# Designing a minibinder against glutamate 5-kinase

The target is glutamate 5-kinase from Gammaproteobacteria.

Target sequence: MKIDKTLVVKFGTSTLTQGSAKLNLPHMIDIVRQLAQLHQAGFRLVIVTSGAIAAGRHYLNHPQLPPTIASKQLLAAVGQSQLIQTWEKLFAIYDIHIGRFY

Starting binder sequence: SNIFVKVFNFGDIIIILISDEEFDDEYIKKIIKKIIKKFAGDDDDDDDDFNEKDFFEGIDEDDIMKIVKEIIKELLNQ

The two are predicted to dock like this:
Amino acid sequence: MKIDKTLVVKFGTSTLTQGSAKLNLPHMIDIVRQLAQLHQAGFRLVIVTSGAIAAGRHYLNHPQLPPTIASKQLLAAVGQSQLIQTWEKLFAIYDIHIGRFY
Amino acid sequence: SNIFVKVFNFGDIIIILISDEEFDDEYIKKIIKKIIKKFAGDDDDDDDDFNEKDFFEGIDEDDIMKIVKEIIKELLNQ
């Protein structure tokens, strides 16, 4: 029988980086494997993921930016693409395509 | 079997919805609003200053992953 339940899962920055200066790809591979199993079991998934600012800061090689909201918005904008691209590549292994264009 | 996906960007936070059933727009708005209310505090329209720290204060990321792993284990008899 189909399980008609919604699961809300949250991944903070420390979970995704595992203490490193970048996204921990092996850990994220394991996370996506488990999430794909839950989806195949009939769960609707709501994934709340952070880490865009940290990913953007790492991608830009720790730029010296003023501590302003605009700086955080810049880092988040750059990091969002990196974070989404990582999630997209991993979910695509299970034929789940989150990289909707535009 | 079709897989339906929606992605929402909120600065440092991204919300990804994955379902076997198509969402209508009102259902998606209701879910997003409920998530923001539940994890961001008040339900007022002045939530433009969404604070990531407050949003996740009531949910520990390690606890969520532990719960998810236990559910998978029970469903798959691992």

All structures and binding effects here are model predictions, and experiments might show something different.

Variant 1. With I3T, N9P, I13V and E61D, the binder comes out ahead of the starting design in the prediction. Loop residue T3 hydrogen-bonds to target H39, where isoleucine rested against target H39 and I96, and P9 keeps asparagine's contact with target Q80. The pose shifts, and binder D12 gains a backbone hydrogen bond with target G51. The new polar contacts may help, though no mutation is tested alone. This variant becomes the template for further mutations.

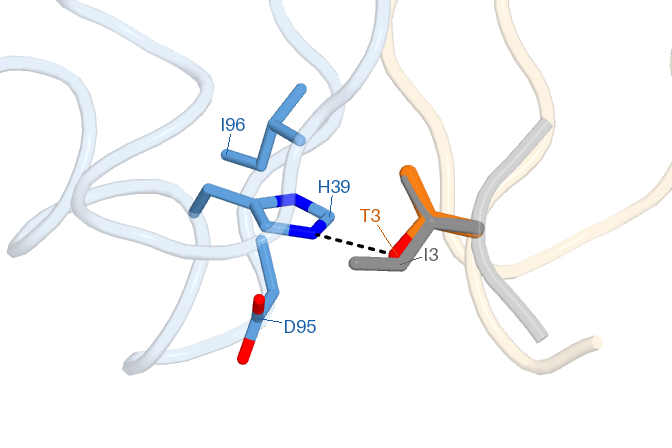
I3T beside target H39, D95 and I96, with the old side chain gray, the new one orange and target residues blue. Only one of the repeated predictions is pictured each time, with dashes for its possible hydrogen bonds; the discussion ignores those that don't recur across predictions.

Variant 2. P9L, F10Y and D48T together are expected to give a weaker binder. In the first strand, L9 lies against target I84 instead of Q80, and the pose moves. Y10 only grazes target Q80, as phenylalanine did, and T48 loses a faint contact with target K10. The cause is unclear, and the template stays.

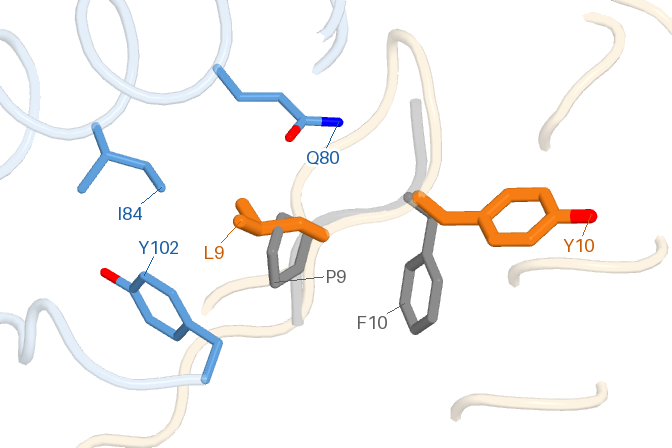
P9L and F10Y with target Q80, I84 and Y102.

Variant 3. The combination of I14H, I18L and E57L falls behind in the prediction and is dropped. In the second strand, H14 keeps the backbone bond to target T49, but its side chain trades T49 for Q80. L18 retains target L45 and I96 while losing H39 and F91, and L57 meets target K72. A polar ring beside target L83 and I84, or looser packing at binder position 18, could be responsible.

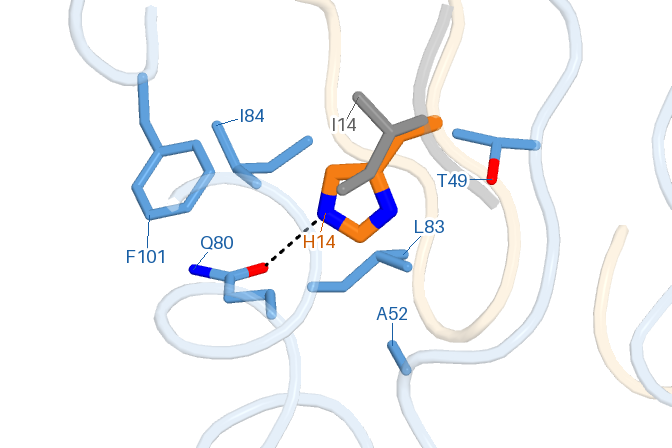
I14H among target T49, A52, Q80, L83, I84 and F101.

Variant 4. L17R alone is expected to make a far weaker binder. The leucine, in the second strand, sat against target V46, and with arginine the model finds no reliable binding arrangement. A long, charged side chain probably fits poorly at this nonpolar contact. The template keeps L17.

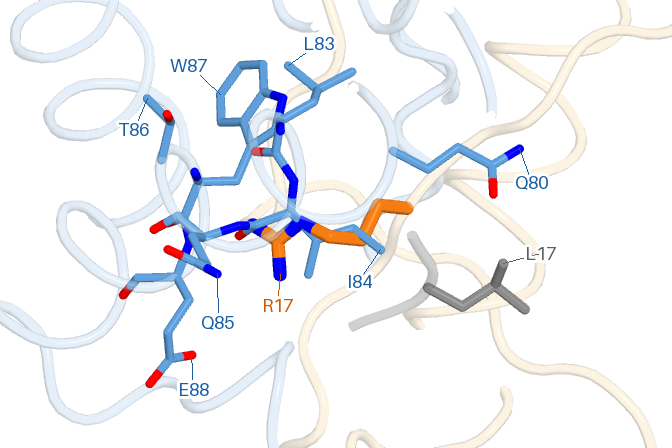
L17R laid onto the template's pose, with target Q80 and L83 through E88.

Variant 5. F23Q comes out behind in the prediction and is discarded. Both phenylalanine and glutamine only brush target R44 from this loop, although the pose shifts. The contacts do not explain the loss; the ring may help hold the binder's own shape.

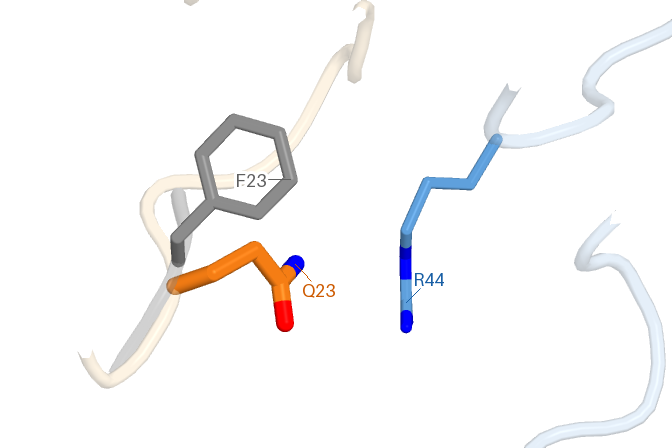
F23Q next to target R44.

Variant 6. I18D puts the binder far behind in the prediction, with no dependable pose. Isoleucine nestled among target H39, L45, F91 and I96 while its backbone paired with L45. Burying a carboxylate in this largely hydrophobic pocket is likely to be costly, and I18 stays.

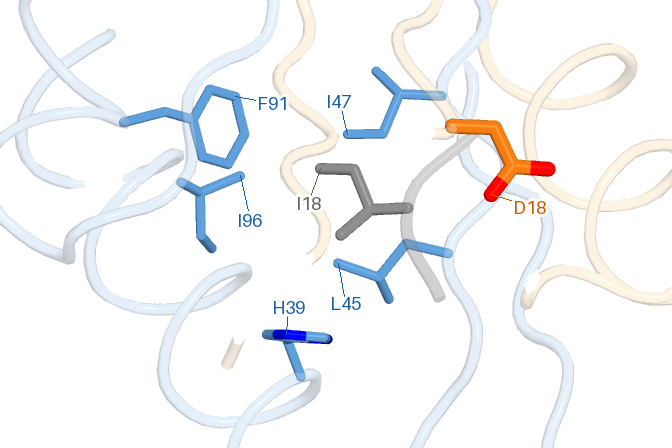
I18D laid onto the template's pose, with target H39, L45, I47, F91 and I96.

Variant 7. A weaker binder is expected from I14W, E21Q, F39Y and D48Q. W14 keeps isoleucine's contacts and adds target Q80, but binder G11 and D12 lose backbone bonds to target Q80 and G51, which suggests crowding. Q21 gives up the salt bridge to target R44, and binder positions 39 and 48 lose touch with target K10. Any of these could contribute, and none of the mutations is kept.

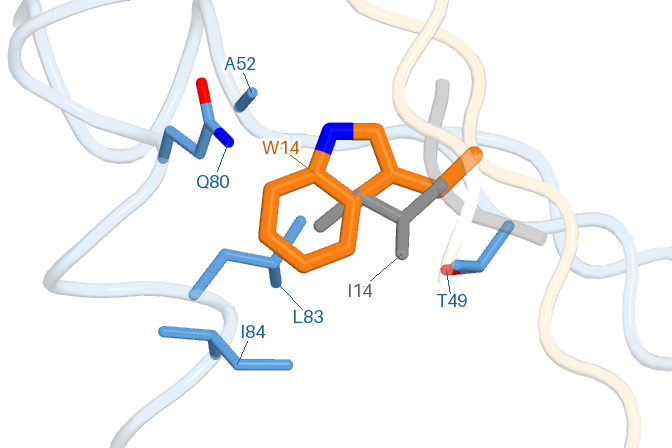
I14W with target T49, A52, Q80, L83 and I84.

Variant 8. I14A, I36A, I72V and L76F come out ahead in the prediction. A14 keeps the backbone bond to target T49 but sheds the side-chain packing on T49, L83 and I84. In the third helix, two positions that lacked stable contacts now engage, V72 with target T6, V8 and V46, and F76 with target R44. Position 36 stays off the interface. The pose shifts, and binder Q78 gains a hydrogen bond to target T6 while E21 loses its salt bridge. Better seating of the helix may outweigh the losses, and this variant is the new template.

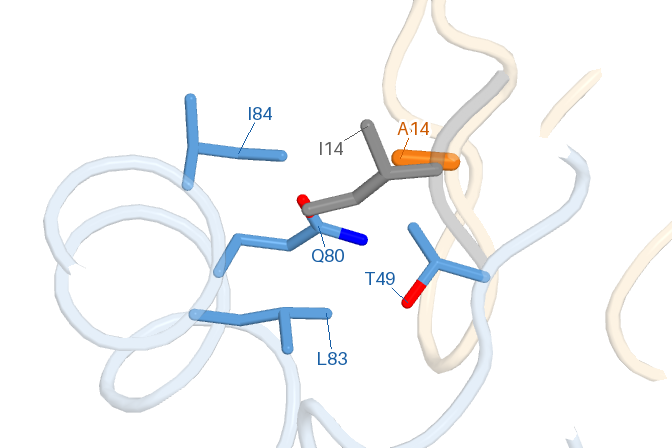
I14A with target T49, Q80, L83 and I84.

Variant 9. With F76S, the binder is expected to be weaker. Serine hardly reaches target R44, the pose moves, and binder Q78 loses its bond to target T6. The ring probably steadies the end of the helix by lying against the arginine, and the return of binder E21's salt bridge does not compensate. F76 is retained.

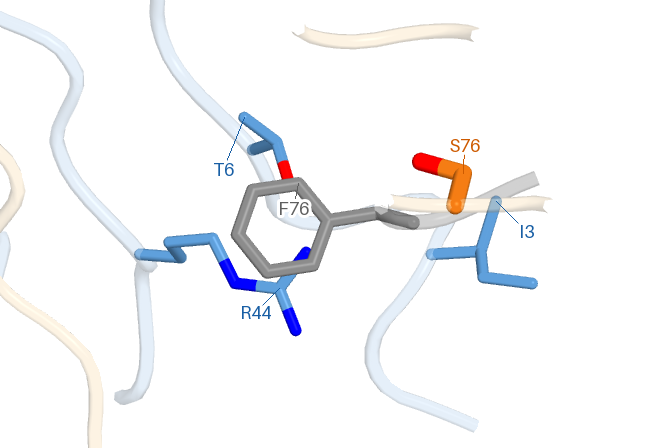
F76S near target I3, T6 and R44.

Variant 10. A stronger binder is expected from F23Y. Phenylalanine had no lasting target contact in the template, whereas tyrosine hydrogen-bonds to target R44. Binder L17 now also rests on that arginine, and E21 regains its salt bridge to it. Tyrosine seems to suit this loop by keeping the ring and adding a hydroxyl, and it joins the template.

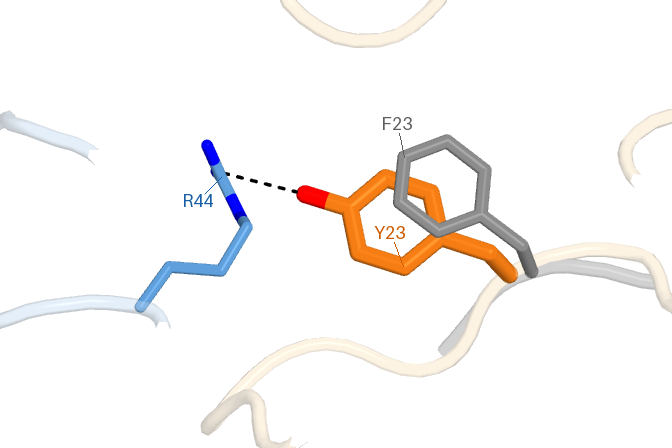
F23Y beside target R44.

Variant 11. F10Y, D20R and D42Y move the binder ahead in the prediction, and all are carried forward. Loop residue R20 lies along target H39 and hydrogen-bonds to its backbone, where aspartate made only glancing contact. Y10 still just skims target Q80, and Y42 stays clear of the target. Arginine's reach is the likeliest explanation, though it is not tested alone.

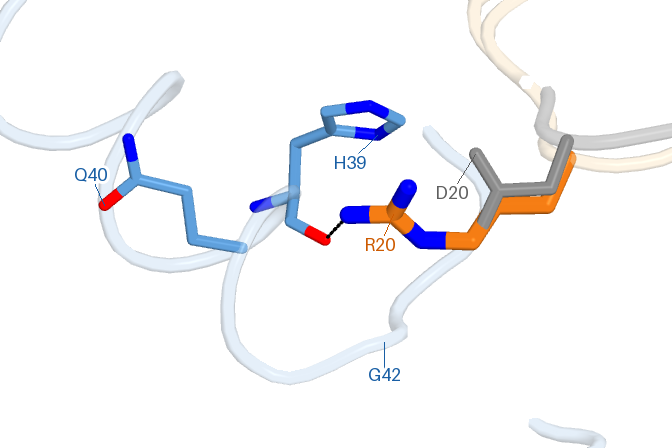
D20R with target H39, Q40 and G42.

Variant 12. L17I, Y42D, G58S and I71A leave the prediction about level. I17 contacts target V46 instead of R44, and the other three positions have no stable target contact before or after. Position 17 apparently tolerates a similar hydrophobic residue, and Y42 seems dispensable. The template is unchanged.

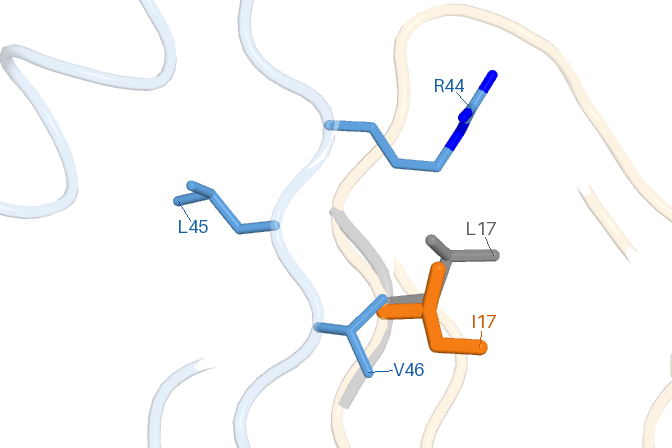
L17I with target R44, L45 and V46.

Variant 13. V7I, Y10R, I18E and F76W are expected to yield a far weaker binder, and no convincing pose emerges. In the template, V7 sits against target I84, I98 and F101, Y10 grazes Q80, and F76 covers R44. I18E again places an acid in the hydrophobic pocket, which could be enough given variant 6, so the other mutations cannot be judged. The set is dropped.

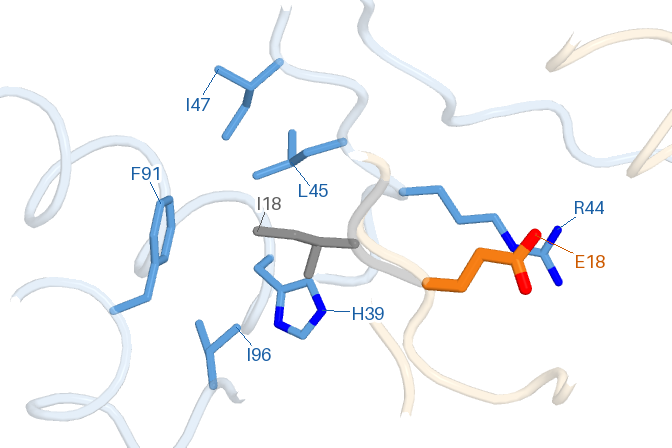
I18E with target H39, R44, L45, I47, F91 and I96.

Variant 14. K69N makes little difference to the prediction and is not adopted. Either residue only skirts target V8 from the third helix, so the position appears peripheral. Binder E21 loses its salt bridge to target R44 at no evident cost.

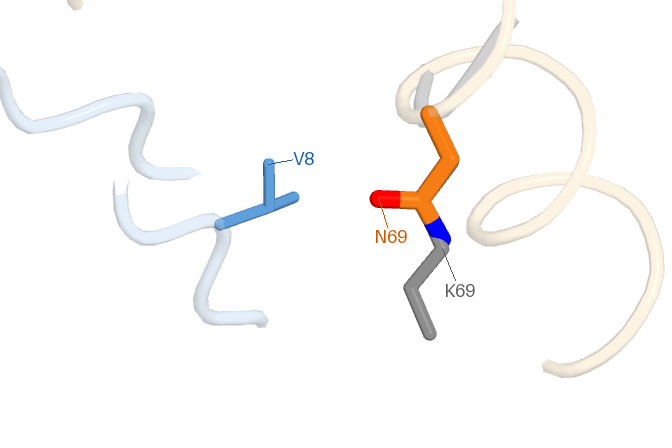
K69N near target V8.

Variant 15. D25M, D61N and F76L land far behind in the prediction. In the first helix, M25 contacts target F101 where aspartate met Y102. N61 replaces a salt bridge to target K10 with a neutral hydrogen bond. L76 scarcely reaches target R44, and binder V72 loses target V8. The third helix may be loosened at both ends, though the mutations cannot be separated. The template stands.

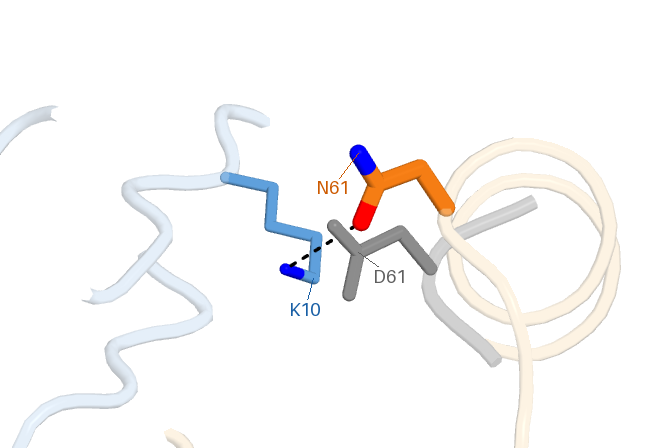
D61N beside target K10.

Variant 16. D54E is expected to bind about as well as the template, which is kept. Both acids make only marginal contact with target Q73 from the second helix, so the extra length appears to offer little.

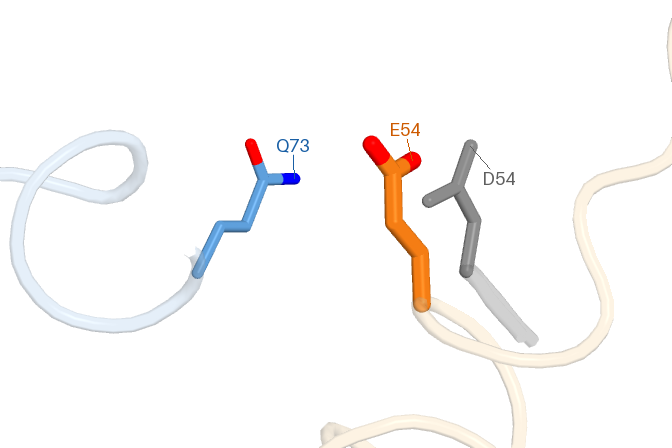
D54E near target Q73.

The best design overall is variant 11, which is expected to be a far stronger binder than the start and has a confidently modelled interface. It combines the mutations of variants 1, 8, 10 and 11.

Final binder sequence: SNTFVKVFPYGDVAIILISREEYDDEYIKKIIKKIAKKFAGYDDDDDDDFNEKDFFEGIDDDDIMKIVKEIVKELFNQ

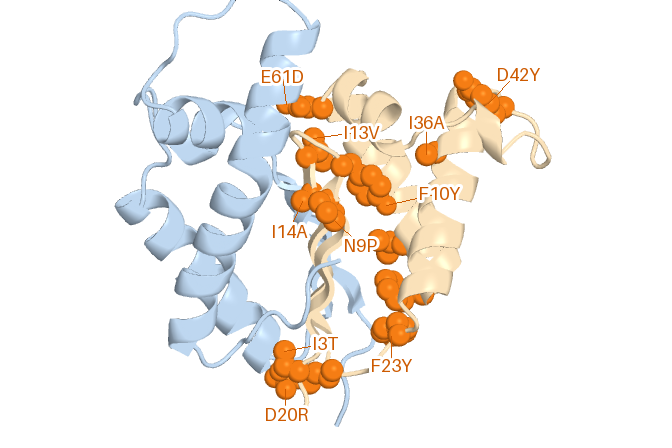
The final complex, with the target pale blue, the binder pale orange and side chains that differ from the start as orange spheres.

The predictions favor a binder strand that pairs with target L45, I47 and T49 through the backbones of binder residues 18, 16 and 14. Position 18 does best as isoleucine, filling the pocket of target H39, L45, F91 and I96, and position 17 suits leucine or isoleucine. Alanine suffices at 14. Binder V5 and V7 cover the patch around target I98.

Around target R44, the predictions favor tyrosine at binder position 23 and phenylalanine at 76, while the E21 salt bridge appears optional. With less certainty, they favor T3 and R20 beside target H39, V72 against target T6, V8 and V46, and an acid at 61 facing target K10. The changes to avoid are arginine at 17, acids at 18, loss of the ring at 23 or 76, and possibly bulky rings at 14.